The starting design is a 93-residue minibinder that lays two helices across a helical face of its target, a glutamate synthase central-N domain-containing protein from Rhabditida, and pairs its first strand with a target strand. All structures and binding effects here are computed predictions, not measurements.

Target sequence: MMLSYLQVLKRTTYKGWRTKVIDIVYPTQHDSKGLVPALDRICSEACAAALDGYQVIVLSDRRVCRQLVAISPLLALGAVHQCLLKQQLRMKVAFSMIIYG

Starting design: GALRRFLREQERAIRFLENMIEAAEEALEDDEDDDELEEAIERLEAILETAKELFDTVSDIVDILDDDDDDDGTYTFKFNYTEDGPRPYIFRD

The predicted pose of the binder on its target:
Amino acid sequence: MMLSYLQVLKRTTYKGWRTKVIDIVYPTQHDSKGLVPALDRICSEACAAALDGYQVIVLSDRRVCRQLVAISPLLALGAVHQCLLKQQLRMKVAFSMIIYG
Amino acid sequence: GALRRFLREQERAIRFLENMIEAAEEALEDDEDDDELEEAIERLEAILETAKELFDTVSDIVDILDDDDDDDGTYTFKFNYTEDGPRPYIFRD
């Protein structure tokens, strides 16, 4: 099934569902040392969103620039998945990723 | 195309995390009582396992799309969790 991402977001928002966008980027100057702390931040934001009643989580690398490097979307999703499972929150949310070149 | 480049980037990131875990495991051998390091390794290993499963699933989808449709557009992934595990869907702009 192939649907426009915007169509999916409109349908969830239009029906009263709340979407939380989590930026999967961290400062470029942190280099490799920034990866694990960024994964921890993303997990904290995802868990907080689930507890605050958000039904959809979007992992976005849209803010990537010279000052911000993107985390691999699959690593970020893996981290969020594991965090939500540990908190027994996984069934409350769905995931979407936006990848920009 | 763009989906193949995306997969190569994910594979590199997965390998980088594998190398970090190996280095952390070597450090744990030198200080086996470091419970915080041991817990961090366990968390990273769980993340790695999930990322590898996702990579394989997305790779299968990309193989299907690359054979039938060579599109260099922007793609969006949605993952629905079912009783059989995560199921990705790929959307283009």
């Amino acid at each position: 099934m192939m649907l426009s991402y915007l169509q999916v977001l409109k349908r969830t928002t239009y029906k009263g569902w709340r979407t939380k966008v989590i930026d999967i980027v961290y400062p470029t100057q942190h280099d490799s040392k920034g990866l694990v702390p960024a994964l921890d931040r993303i997990c904290s934001e995802a868990c907080a969103a689930a507890l605050d009643g958000y039904q959809v989580i979007v992992l976005s690398d849209r803010r990537v620039c010279r000052q911000l490097v993107a985390i691999s979307p699959l690593l970020a999703l893996g981290a969020v998945h594991q965090c939500l499972l540990k908190q027994q929150l996984r069934m409350k949310v769905a995931f979407s990723m936006i990848i920009y070149g | 195309g763009a989906l193949r480049r995306f997969l190569r980037e994910q594979e590199r990131a997965i390998r980088f995390l594998e190398n970090m875990i190996e280095a952390a495991e070597e450090a744990l051998e030198d200080d086996e009582d470091d419970d915080e390091l041991e817990e961090a390794i366990e968390r990273l290993e769980a993340i790695l396992e999930t990322a590898k499963e996702l990579f394989d699933t997305v790779s299968d989808i990309v193989d299907i799309l690359d054979d039938d449709d060579d599109d260099d557009g922007t793609y969006t992934f949605k993952f629905n969790y079912t009783e059989d595990g995560p199921r990705p869907y790929i959307f283009r702009d």

The binder's helices cover a nonpolar patch around target L74 and L75. Binder Q10 hydrogen-bonds to target S72 and the backbone of target L74, while binder R43 forms a salt bridge with target D40. Below, residues belong to the binder unless marked as the target's.

The first design combines L17→F in helix 1, A46→P in helix 2, Y81→F in strand 1 and D93→H at the terminus. L17 grazes target L75, A46 meets target Q82, Y81 meets target H81, and D93 has no lasting contact. The combination is worth a look, because it improves predicted binding, and it becomes the working design. F17 reaches target L35, L39 and L75, and F81 settles among target L77, H81, R90 and F95. Fuller nonpolar packing probably helps, though no substitution is isolated.

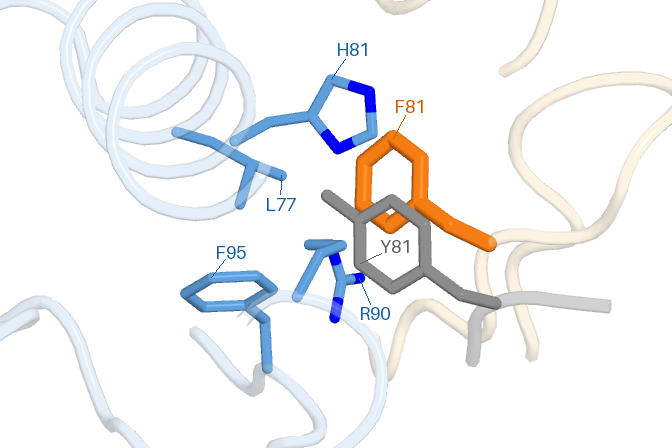
Y81→F beside target L77, H81, R90 and F95, with the old side chain gray, the new one orange and target residues blue. Throughout, dashed lines are the polar contacts of just the one model drawn; the text goes by what most predictions agree on, which may be fewer bonds.

Next come R5→L, F6→Y, A51→F and F55→L. In helix 1, R5 brushes target G101 and F6 touches target P73, M97 and I99; in helix 2, A51 and F55 meet target L75 and L74, respectively. According to the structural model, binding decreases sharply. No reliable placement emerges, so crowding by the much larger F51 is only a guess.

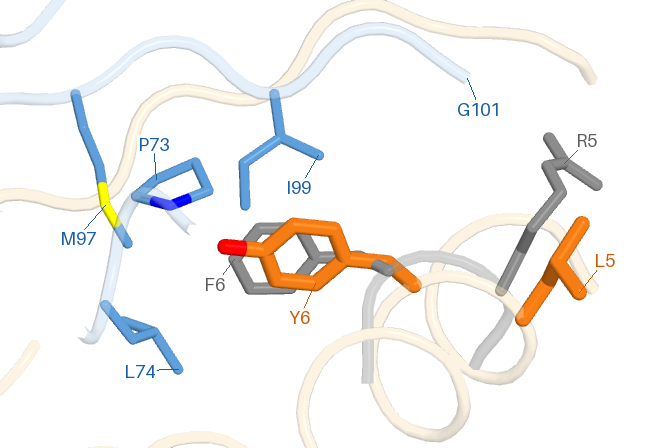
F6→Y and R5→L near target P73, L74, M97, I99 and G101.

Q10→E changes the hydrogen-bonding partner of target S72 and L74, while F77→L changes a strand residue resting on target M97 and I99. The predicted consequence is strengthened binding, and both substitutions join the working design. Each position keeps its partners, while L3 gains target I99 and F79 gains target L74. Glutamate may accept hydrogen bonds more strongly, or leucine may let its neighbors settle closer.

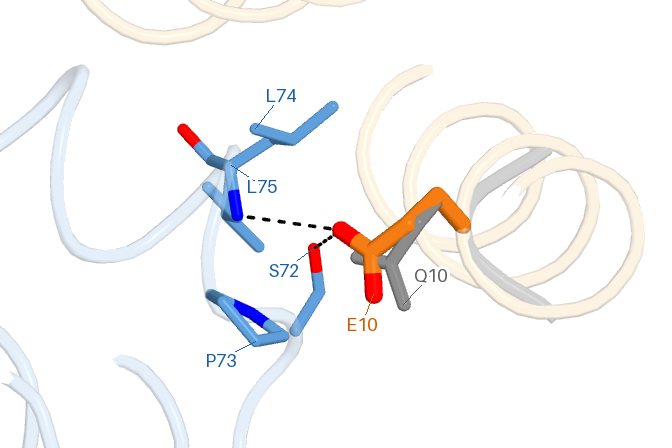
Q10→E beside target S72, P73, L74 and L75.

E10→V and L77→M alter the same sites, facing target S72 and L74 and target M97 and I99. The pair merits attention because it greatly impairs predicted binding. M77 retains the strand contacts, but V10 touches only target L74. Valine's side chain cannot hydrogen-bond, which is the likely cost.

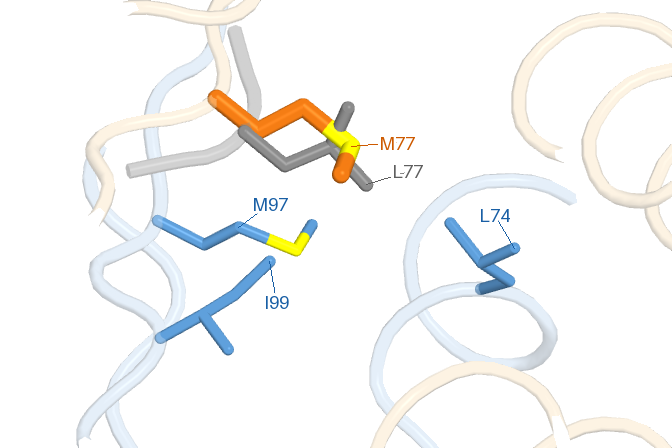
Binder L77→M beside target L74, M97 and I99.

T74→P replaces a strand 1 residue lying against target Y100, and F91→E a strand 2 residue with no persistent contact. In the model, binding falls steeply. Position 74 loses its partner, and G73 loses its backbone hydrogen bond to target G101. Proline's restricted backbone may distort this end of the strand pairing.

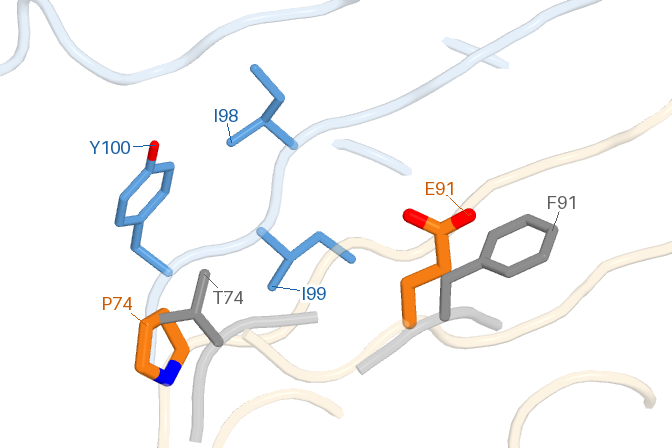
T74→P and F91→E, with target I98, I99 and Y100.

Another design makes A27→R, E39→A, P46→A and L54→P in the helices. A27 and E39 have no stable target partners, P46 touches target Q82, and L54 touches target L77. The computed consequence is much weaker binding. P54 meets target L74 instead, L44 leaves target V36, and I47 leaves target Q82. Proline lacks a backbone amide hydrogen and may disrupt helix 2 here, although it is accommodated at position 46.

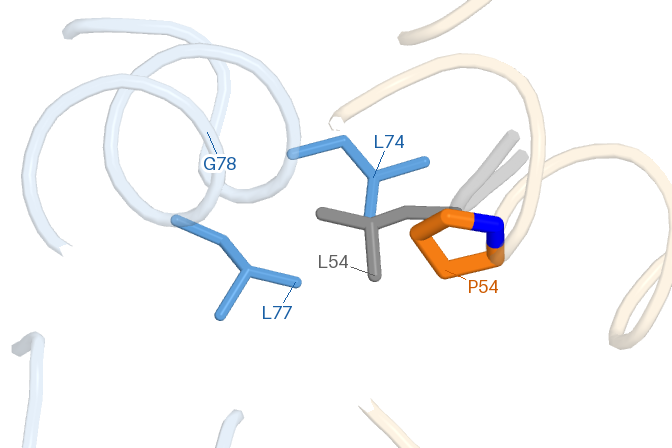
L54→P beside target L74, L77 and G78.

R43→E and A51→L change the partners of target D40 and L75, respectively. They are instructive because predicted binding suffers badly. The salt bridge disappears, leaving E43 just brushing target K86, while L51 spreads onto target L74 and F55 loses that contact. Charge repulsion from target D40 and crowding at position 51 are both plausible.

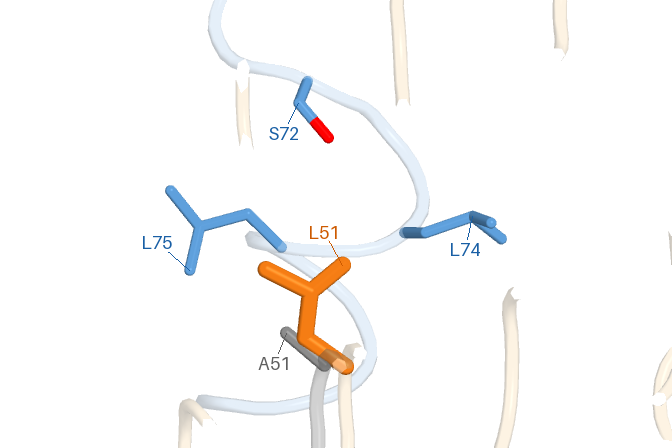
A51→L beside target S72, L74 and L75.

E10→L and R43→Q replace the residues bonded to target S72 and L74 and to target D40. According to the model, binding drops greatly, and the binder's position becomes uncertain. Leucine offers no side-chain hydrogen bonds and glutamine no charge, so both polar anchors are probably compromised.

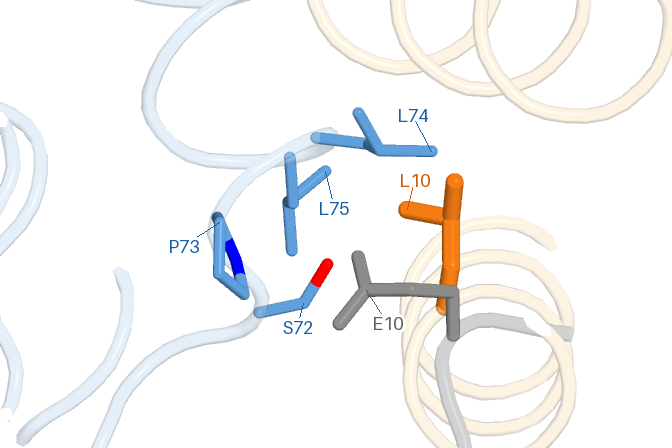
E10→L, overlaid on the working design's pose, with target S72, P73, L74 and L75.

E10→D comes with I47→P, L77→D and E83→G. E10 bonds to target S72 and L74, I47 in helix 2 meets target A79 and Q82, L77 covers target M97 and I99, and loop residue E83 skims target M91. The predicted result is severely weakened binding, without a trustworthy arrangement. A shorter reach at 10, another helical proline and a charge against nonpolar residues could each contribute.

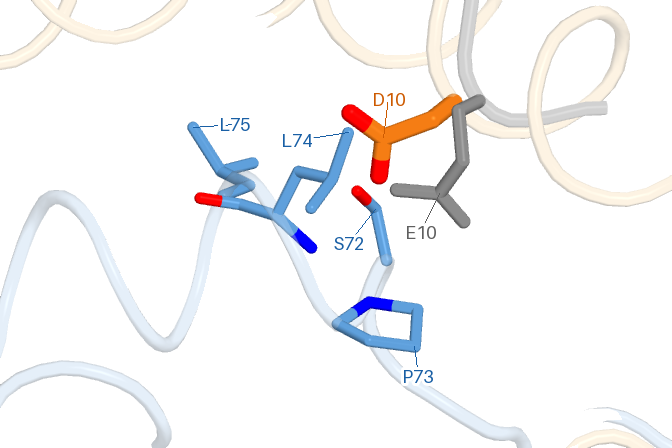
E10→D, overlaid on the working design's pose, with target S72, P73, L74 and L75.

The next design carries E10→R, F16→L, R43→M and T74→D, at positions contacting target S72 and L74, target S32, target D40 and target Y100, respectively. It is notable for a large loss of predicted binding. No dependable complex is available to inspect, but methionine cannot keep the salt bridge, and arginine is ill suited to replacing a hydrogen-bond acceptor.

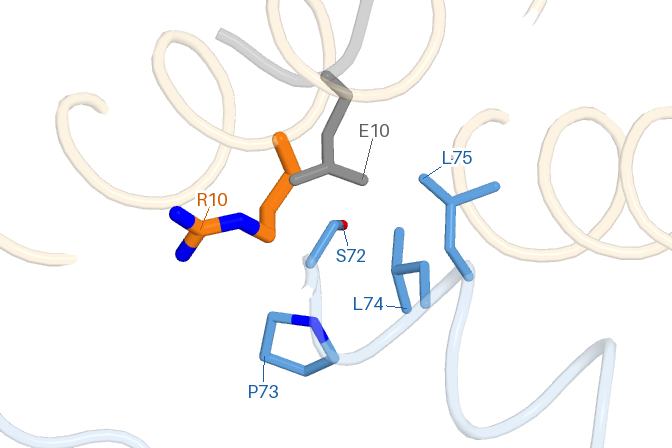
E10→R beside target S72, P73, L74 and L75.

L44→V and I47→K alter helix 2, where L44 touches target V36 and I47 touches target A79 and Q82. The model shows a large decrease in binding. Those contacts survive, and K47 even adds a salt bridge to target D40, so they do not explain the result. Partly burying lysine's charge may cost more than the bridge returns.

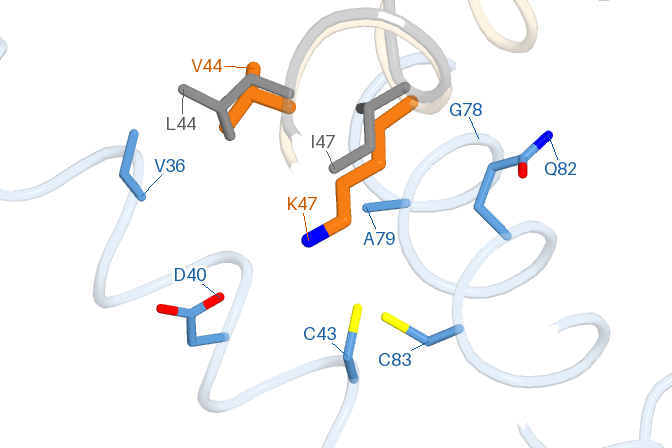
I47→K and L44→V among target V36, D40, C43, G78, A79, Q82 and C83.

A2→M changes a helix 1 residue that grazes target I99 and G101, and L77→Y changes the one covering target M97 and I99. The expected consequence is weakened binding, though less drastically. M2 rests on target G101 and Y77 keeps the strand contacts, but L3, K78 and F79 lose target I99, S96 and L74, respectively. The bulkier tyrosine may displace its neighbors.

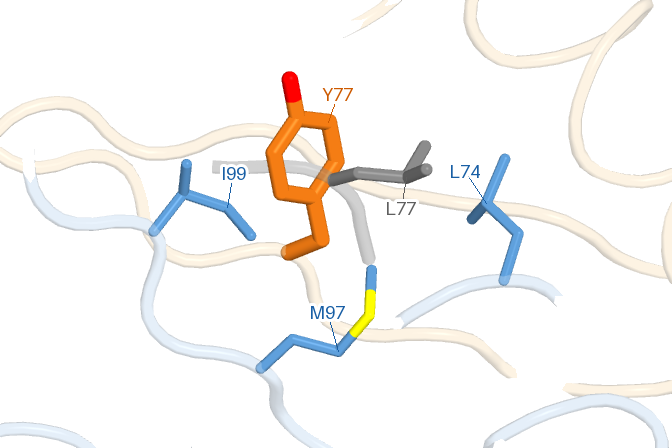
Binder L77→Y beside target L74, M97 and I99.

R43→V, I47→L, L77→N and F81→L follow. R43 pairs with target D40, I47 meets target A79 and Q82, L77 meets target M97 and I99, and F81 now lies against target H81 and F95. The set deserves a look because it strongly impairs predicted binding. The binder cannot be placed with confidence; losing the salt bridge and putting a polar group at 77 are possible causes.

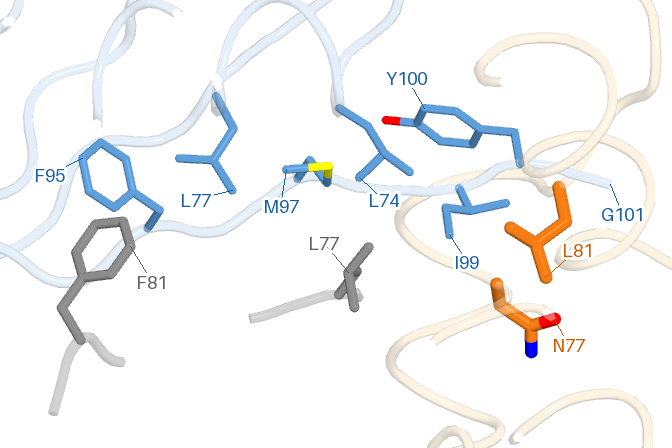
F81→L and binder L77→N, overlaid on the working design's pose, with target L74, L77, F95, M97, I99, Y100 and G101.

F17→L and L77→F restore starting residues, alongside L54→G and K78→E. Beforehand, F17 contacts target L35, L39 and L75, L77 contacts target M97 and I99, L54 meets target L77, and K78 meets target S96. According to the model, binding declines steeply. F77 keeps its partners, but L17, G54 and E78 make only glancing contact. Lost nonpolar bulk on both helices probably matters.

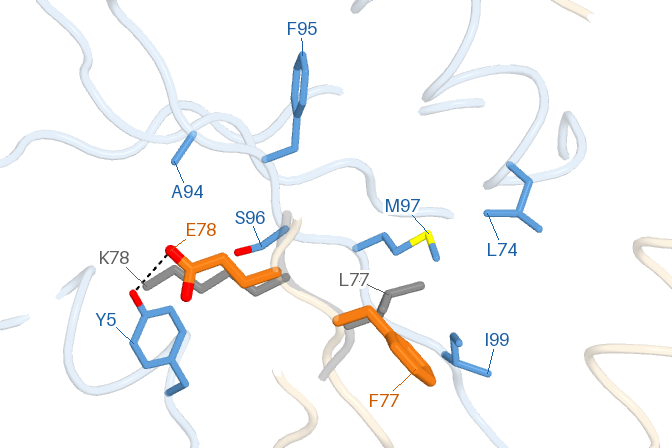
Binder L77→F and K78→E near target Y5, L74, A94, F95, S96, M97 and I99.

P46→R, I47→T and A51→T change the helix face contacting target Q82, A79 and L75, while F81→L changes the partner of target H81 and F95. The predicted consequence is roughly preserved binding, and the working design stays as it is. R46 keeps target Q82, T47 keeps target A79, T51 touches target L74 and L75, and L81 shifts to target R90 and M91. New contacts elsewhere, including F6 with target L74, may offset the losses.

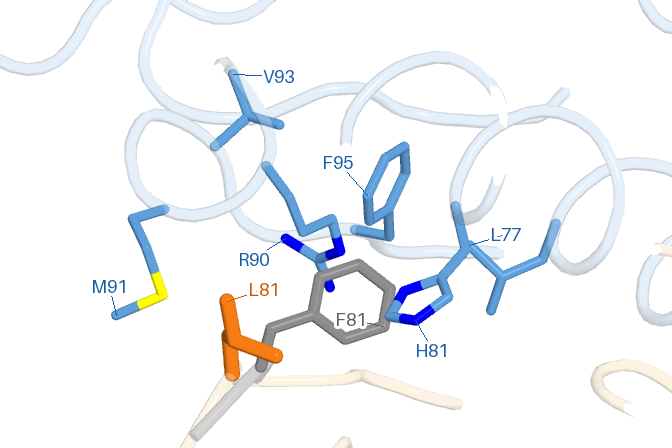
F81→L among target L77, H81, R90, M91, V93 and F95.

A2→Q and F17→N alter helix 1, where A2 skims target I99 and G101 and F17 sits among target L35, L39 and L75. The pair is informative because predicted binding is greatly impaired. Q2 holds no contact, and N17 only grazes target L35 and L75. A small polar amide seems a poor match for this leucine cluster.

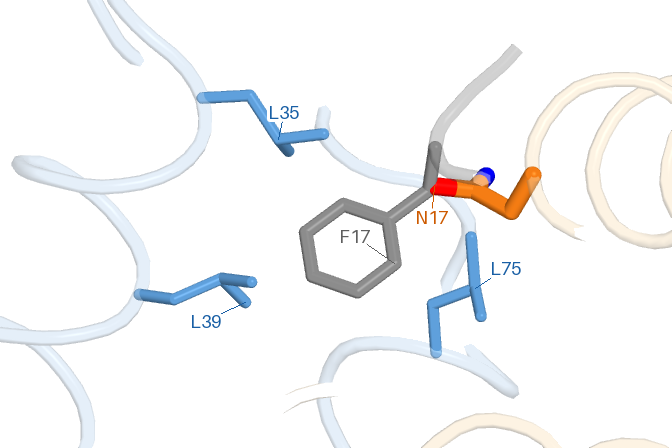
F17→N beside target L35, L39 and L75.

I47→K and F81→Y replace the partners of target A79 and Q82 and of target H81 and F95. In the structural model, binding decreases greatly. K47 lies against target G78, A79 and Q82, while Y81 adds a hydrogen bond to target H81 and contact with target R90. These gains do not explain the decline, but both designs with lysine at 47 fare badly, suggesting a penalty for burying its charge.

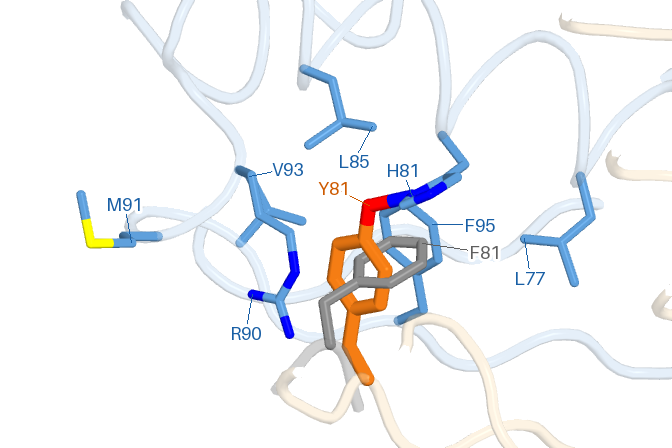
F81→Y among target L77, H81, L85, R90, M91, V93 and F95.

The best design overall carries Q10→E, L17→F, A46→P, F77→L, Y81→F and D93→H. Its interface is modelled with confidence, and it is predicted to bind far better than the start.

Final design: GALRRFLREEERAIRFFENMIEAAEEALEDDEDDDELEEAIERLEPILETAKELFDTVSDIVDILDDDDDDDGTYTLKFNFTEDGPRPYIFRH

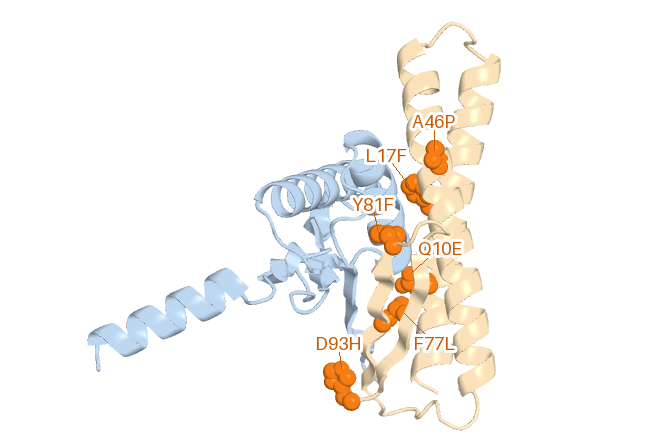
The final complex, with the target pale blue, the binder pale orange and side chains that differ from the start as orange spheres.

For this target, the predictions favor a nonpolar interface with polar anchors, although grouped substitutions leave each position's share uncertain. On the helices, they favor phenylalanine at 17 for the target's leucine cluster, leucine at 54, an uncharged residue at 47 and a small one at 51. The preferred anchors are a hydrogen-bond acceptor of glutamate's length at 10, for target S72 and the target L74 backbone, and arginine at 43 for target D40. Along the strand, they favor intact backbone pairing, leucine at 77 and nonpolar side chains at 79 and 81. Position 46 appears permissive. The predictions disfavor removing either anchor, shrinking 17, placing lysine at 47 or polar groups at 77, and introducing proline at 54 or 74.